Student: The target is a restriction endonuclease type IV Mrr domain-containing protein from a Thermoprotei archaeon.

Target sequence: MNAGIELELILNSFGWSDVEELVSEITIKHGFQVNRNYRFKLDNKRYEIDIVAVRRGLVLSIDCKRWRRIPPSSVKRIVEKHLARTKALAEKIIREKRLHKDLKEVIPVVITTLHPRVKFYLNVPIVPVRMLNNFLLELDIYKDELMKFKV

Starting minibinder: SLENYSEKEKKYIFEGMIYILRLLRRKIVKAASKSVSPSTFKFFFSVLAQLKNILKRVFEEDSPEYKELKKMIQKTDKKLKKVDKLNKKRN

Predicted starting complex, target first:
């Protein structure tokens, strides 16, 4: 069996909170301030985002998925749900702009334990945990190509 | 003998192994402070056995990656054995 696949299966065998903690640590290493299980309301609707990470004017809206097997139809649903959450976060930031003067953009990201067949959907990156460090290192090079909400 | 991986693949494998070792060490430390099931220790030992196997298949013994991972695995294995002993005495 490919060693990369073996590592993904091992990671997938850990608990959900263990994986979120790891994602948070990697993201903090790249200079982000991280809020886990970020809850907010907009227009009487409640939202929860697994990780909201802030570095200067950049906000990452991160959804963590512990996937066993992901059919292509599940990718659409996962990304569209996360886009809705991220759009709501961006709208909250715009309405509270006095408090968030320095924030400029919100970028949705989906993080998985298993390597996805689809790396991007609607320009939303779908990143396995073991590639997250490299994704963040290269983020400034390609972020203009990613789905984002200006705030 | 060694399996054939690109330098990029080796980088991802190395980082993945580091991340799993960090998770495992945290779980072992938590298990030192409370009683946990024997199946939890079986899981911890199984993870270490799998990492030892991957190490030998991916990295050359004289590489800095191999040396670093081997040290981390050995330290983790030693800690796990101590905590396993403590848990057995509690039960």
């Amino acid at each position: 069996m490919n060693a990369g696949i073996e590592l993904e299966l091992i990671l997938n065998s850990f608990g959900w909170s263990d994986v979120e903690e790891l994602v948070s640590e990697i993201t903090i290493k790249h200079g982000f301030q991280v809020n886990r299980n970020y809850r907010f309301k907009l227009d009487n609707k409640r939202y929860e985002i697994d990780i909201v990470a802030v570095r200067r004017g950049l906000v990452l809206s991160i959804d963590c998925k512990r996937w066993r097997r992901i059919p292509p139809s599940s990718v659409k649903r996962i990304v569209e749900k996360h886009l809705a959450r991220t759009k709501a976060l961006a709208e909250k930031i715009i309405r509270e702009k006095r408090l968030h003067k320095d924030l400029k953009e919100v970028i949705p990201v989906v993080i998985t334990t298993l390597h996805p067949r689809v790396k991007f959907y609607l320009n939303v990156p779908i990143v396995p945990v073991r590639m997250l460090n490299n994704f963040l290192l290269e983020l400034d090079i390609y972020k203009d190509e990613l789905m984002k909400f200006k705030v | 003998s060694l399996e054939n991986y690109s330098e990029k693949e080796k980088k991802y494998i190395f980082e993945g192994m580091i991340y799993i070792l960090r998770l495992l060490r945290r779980k072992i430390v938590k298990a030192a402070s409370k009683s946990v099931s024997p199946s939890t220790f079986k899981f911890f030992f199984s993870v270490l056995a799998q990492l030892k196997n991957i190490l030998k298949r991916v990295f050359e013994e004289d590489s800095p990656e191999y040396k670093e991972l081997k040290k981390m695995i050995q330290k983790t294995d030693k800690k796990l054995k101590k905590v396993d002993k403590l848990n057995k005495k509690r039960n």

All structures and outcomes here come from predictions, not measurements.

What happens with the binder mutations L24W, K30G and R57K?

Tutor: Computed binding goes down. On helix 1, W24 leans more on target F14, while G30 gives up a faint contact with target E21. On helix 2, K57 preserves the links to target M1 and E6. The cost may lie elsewhere, since binder F43 and V47 lose packing against target F14 and I10, respectively.

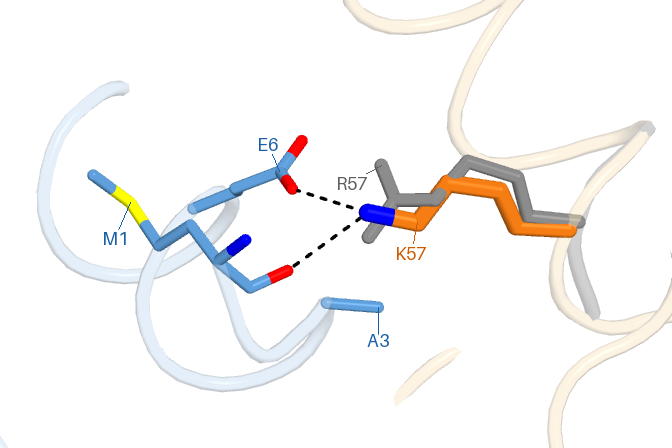
R57K is shown with the old side chain gray, the new one orange, and target M1, A3 and E6 blue. The close-ups each come from a single predicted structure, whose polar contacts are dashed; only those that persist from model to model count as bonds in the text.

Student: What about E15Q, Y19F and E68K on the starting design?

Tutor: This mutant is predicted to strengthen binding and becomes the incumbent. Without the hydroxyl, F19 on helix 1 adds target L11, V19 and V129 to its contacts with L22 and I26, suggesting a better fit in a nonpolar pocket. Q15 shifts its hydrogen bond from target N133 to R130, and K68 on helix 3 stays off the interface. No mutation can take sole credit.

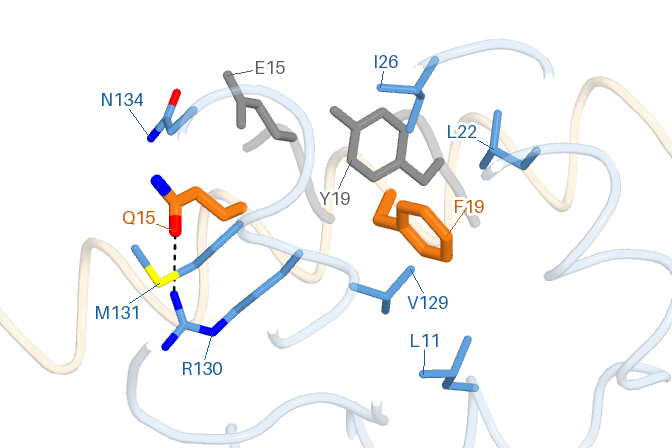
Y19F and E15Q appear with target L11, L22, I26, V129 and R130.

Student: How do Q15N, L23V and V47I fare?

Tutor: Computed binding falls sharply. N15 and I47 keep their partners, but the shorter V23 on helix 1 no longer reaches target V19 and L22. Leucine's reach probably matters here.

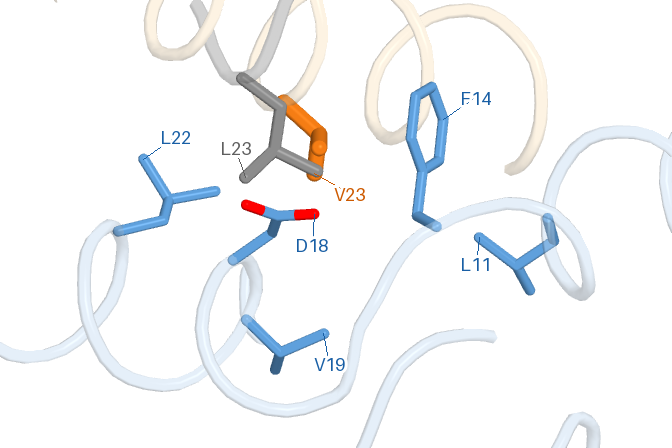
L23V is shown with target F14, D18, V19 and L22.

Student: And M17A, F19I and I54L?

Tutor: They are predicted to weaken binding. A17 only grazes target L7, I19 loses the ring's close fit in the pocket, and L54 trades target E6 for A3. Reduced hydrophobic packing is a likely cause.

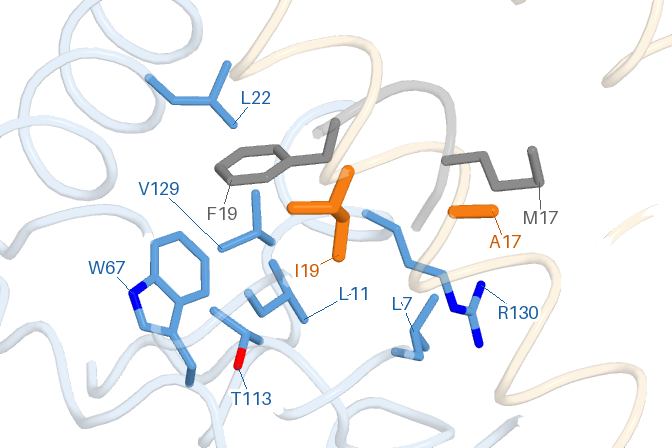
F19I and M17A appear with target L7, L11, L22 and V129.

Student: What do R22Q, K27M and K42E do?

Tutor: Computed binding is essentially unchanged, so the incumbent stays. Q22 removes a positive charge near target K29. M27 still lies against target F14 and D18 but forfeits the salt bridge to D18, and position 42 remains outside the interface. The effects may cancel, or each may be small.

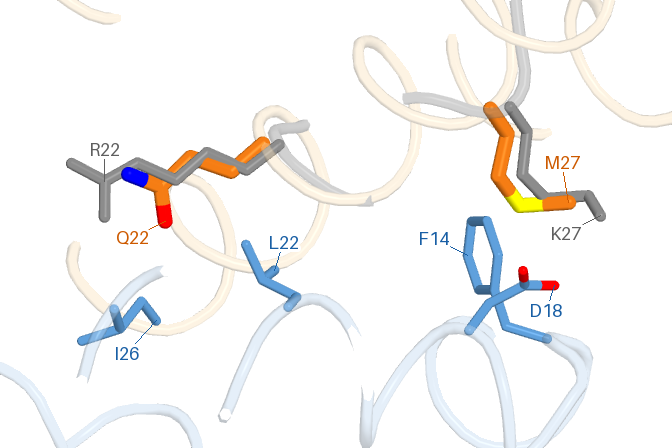
K27M and R22Q are shown with target F14, D18 and L22.

Student: What about L24F with R57D?

Tutor: The pair is predicted to weaken binding greatly. Binder R57 forms a hydrogen bond to the backbone of target M1 and a salt bridge to E6. Aspartate loses both and may repel that glutamate. F24 still meets target F14, but binder F43 and V47 lose hold of it, perhaps through crowding.

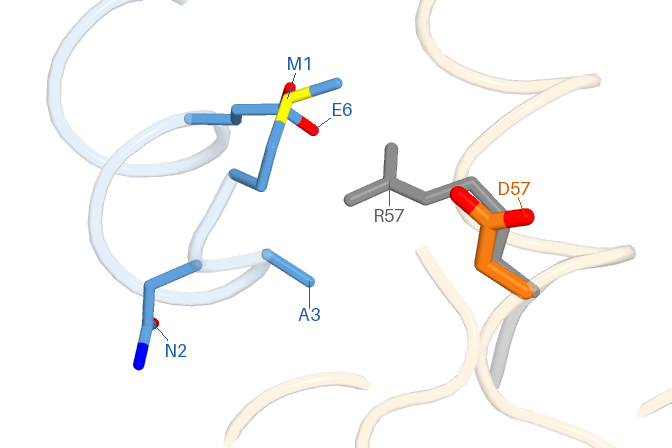
R57D appears with target M1, N2, A3 and E6.

Student: How does the mutant with G16M and I54R compare?

Tutor: Computed binding drops steeply. M16 on helix 1 gains packing against target L7, E8, L11 and R130. However, R54 on helix 2 leaves target L7 and pairs with E6, while binder R57 loses its links to target M1 and E6. The new arginine may displace a useful partner, or methionine may be too bulky.

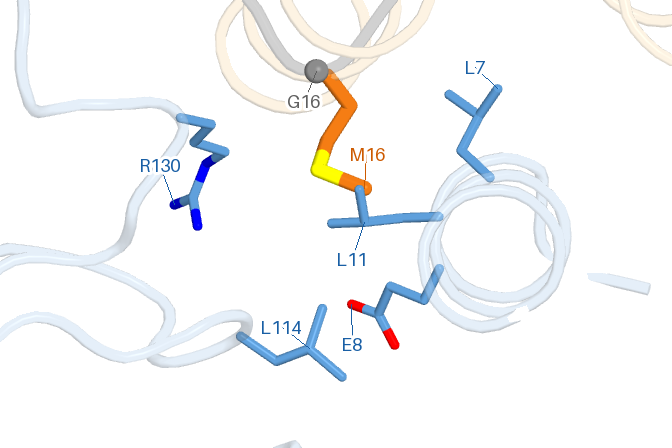
G16M is shown with target L7, E8, L11 and R130.

Student: And L23I, L24Y and R26L?

Tutor: Much weaker binding is predicted. I23 misses target V19, and L26 on helix 1 cannot form arginine's salt bridges to target E21 and E25. Y24 stays against target F14. Binder M17 and F19 also slip from target L7 and I26, respectively, so the harm may be spread along the helix.

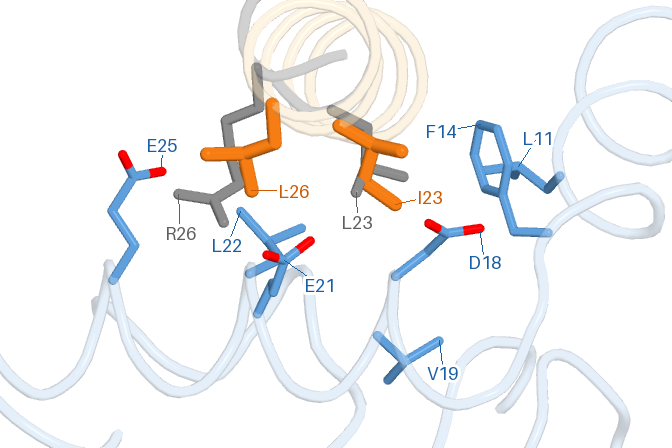
L23I and R26L appear with target F14, V19, E21, L22 and E25.

Student: What comes of L23M with I54K?

Tutor: Computed binding goes down a long way. M23 also misses target V19. K54 makes a salt bridge to target E6 but gives up packing against E6 and L7. As with arginine, a charge pair seems a poor substitute for nonpolar contact there.

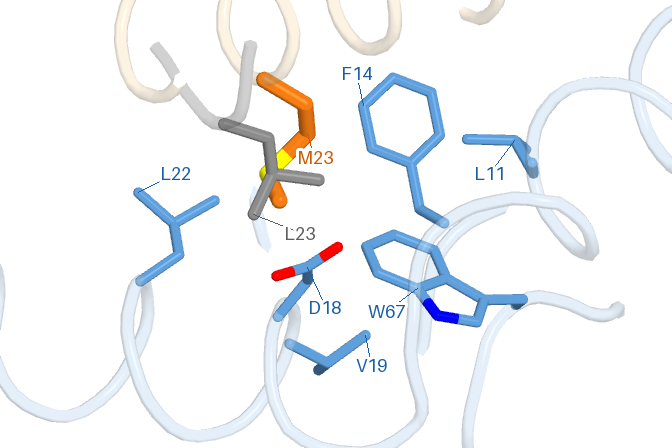
L23M is shown with target F14, D18, V19 and L22.

Student: What about L24D and F43L?

Tutor: They are predicted to weaken binding substantially. On helix 2, binder F43 rests against target S13 and F14, whereas leucine merely brushes S13. D24 still touches target F14, but placing a carboxylate beside that nonpolar ring is probably costly.

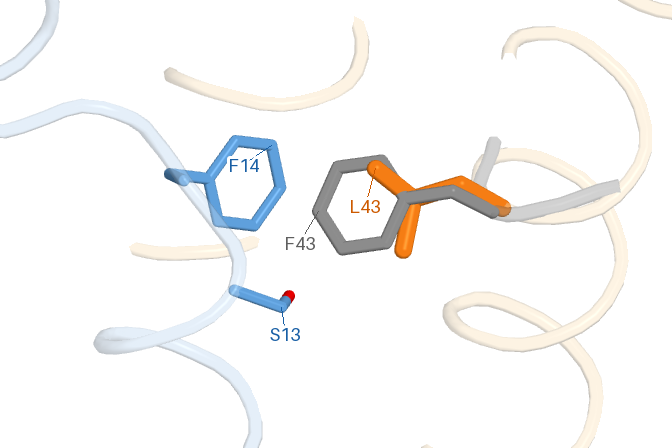
F43L appears with target S13 and F14.

Student: How do I13L, L23M and Q50E turn out?

Tutor: There is a large fall in computed binding. L13 on helix 1 loses target L7, and M23 this time keeps target V19 but loses L22. E50 stays against target I10, bringing a charge to a hydrophobic contact. Any of these could contribute.

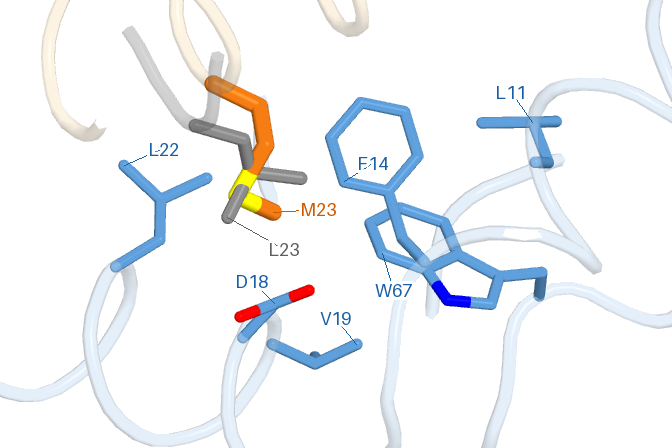
L23M is shown with target L11, F14, V19 and L22.

Student: And Y12A with R26M?

Tutor: Computed binding goes up, making this the incumbent. M26 surrenders the salt bridges but lies along target D18, E21, L22 and E25, and that broader packing may compensate. A12 on helix 1 loses tyrosine's contacts with target G4 and H115 and its hydrogen bond to target E8. The contacts don't explain why those losses are tolerated.

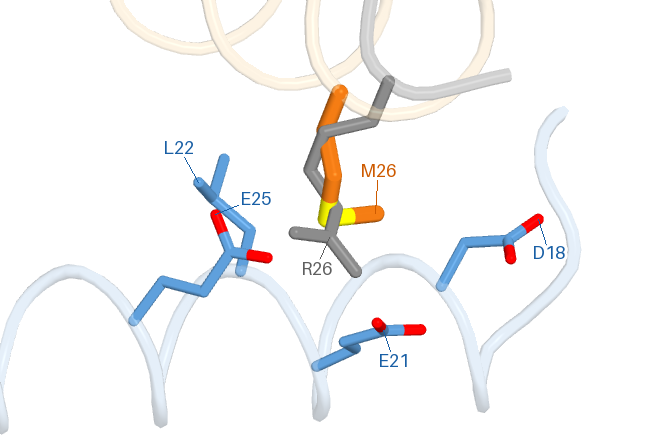
R26M appears with target D18, E21, L22 and E25.

Student: What do G16S, K27M and F43H do on that background?

Tutor: They are predicted to strengthen binding, and all carry forward. The small S16 settles against target L7. H43 keeps a ring against target S13 and F14 and adds a hydrogen bond to S13. M27 loses its salt bridge to target D18, but binder K30 picks one up. K27M also appears in the earlier neutral mutant, so its own contribution is uncertain.

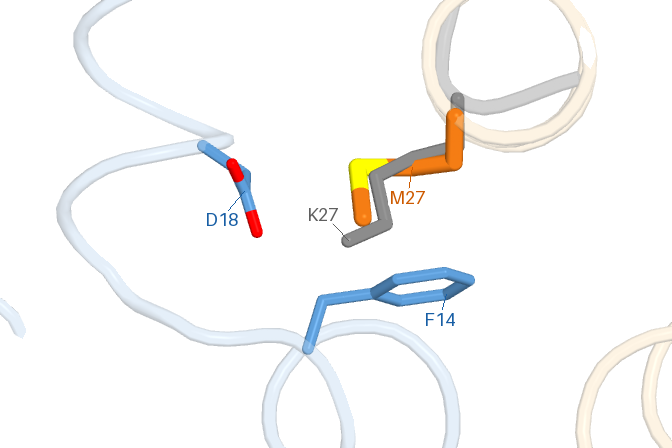
K27M is shown with target F14 and D18.

Student: What about Q15F and F19Y?

Tutor: Computed binding declines. F15 touches target R130 but loses glutamine's hydrogen bond to it. Y19 keeps the pocket contacts and adds a hydrogen bond to the backbone of target V19. The lost bond, or the cost of burying a hydroxyl, may outweigh that gain.

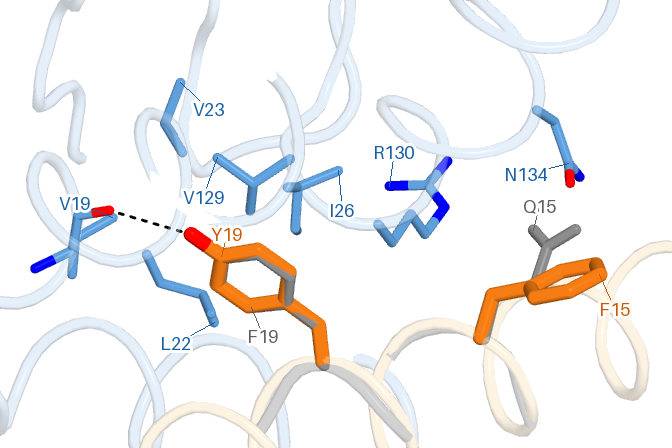
F19Y and Q15F appear with target V19, L22, I26, V129 and R130.

Student: And K8E, F19Y and M26R?

Tutor: This mutant is predicted to weaken binding severely. E8 on helix 1 removes a like charge near target R117, but Y19 now loses target L11, V19 and V129. R26 regains a salt bridge to target E25 while covering less surface, and binder Q15 lets go of target R130. Poorer packing plausibly outweighs the better charge matching.

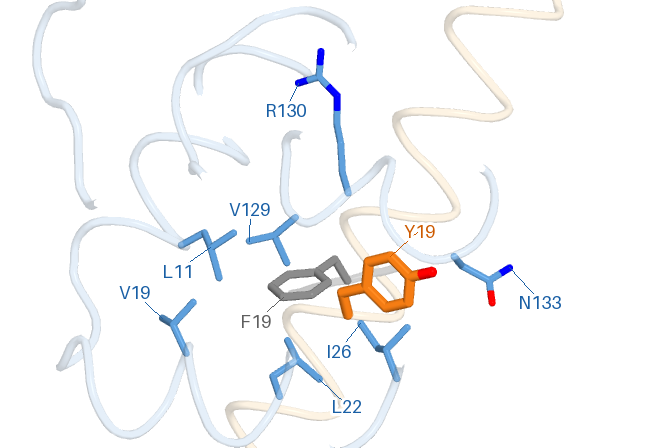
F19Y is shown with target L11, V19, L22, I26, V129 and R130.

Student: Which design is best overall?

Tutor: The incumbent carrying Y12A, E15Q, G16S, Y19F, R26M, K27M, F43H and E68K. Its computed binding is far above the start's, and its interface is predicted with confidence.

Final sequence: SLENYSEKEKKAIFQSMIFILRLLRMMIVKAASKSVSPSTFKHFFSVLAQLKNILKRVFEEDSPEYKKLKKMIQKTDKKLKKVDKLNKKRN

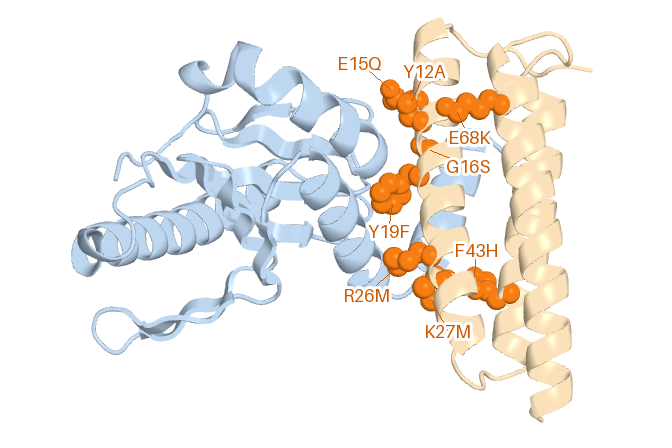
The whole complex shows the target in pale blue and the binder in pale orange, with side chains changed from the start as orange spheres.

Student: So what does this target want from a binder?

Tutor: Since the mutations come in groups, individual preferences are inferences. The predictions favor a closely fitted hydrophobic face. That means binder F19 in the pocket of target L11, V19, L22, I26 and V129, binder L23 spanning target F14, V19 and L22, and binder I13, M17, I20 and I54 around target L7.

Around that core, they favor binder Q15 and H43 for hydrogen bonds to target R130 and S13, and binder R57 for a salt bridge to target E6. Small residues suit binder positions 12 and 16, and methionines suit 26 and 27, even beside acidic target residues.

They disfavor mutants that replace binder F19 or L23, put an aromatic ring or an acid at 24, add a positive charge at 54, or reverse the charge at 57.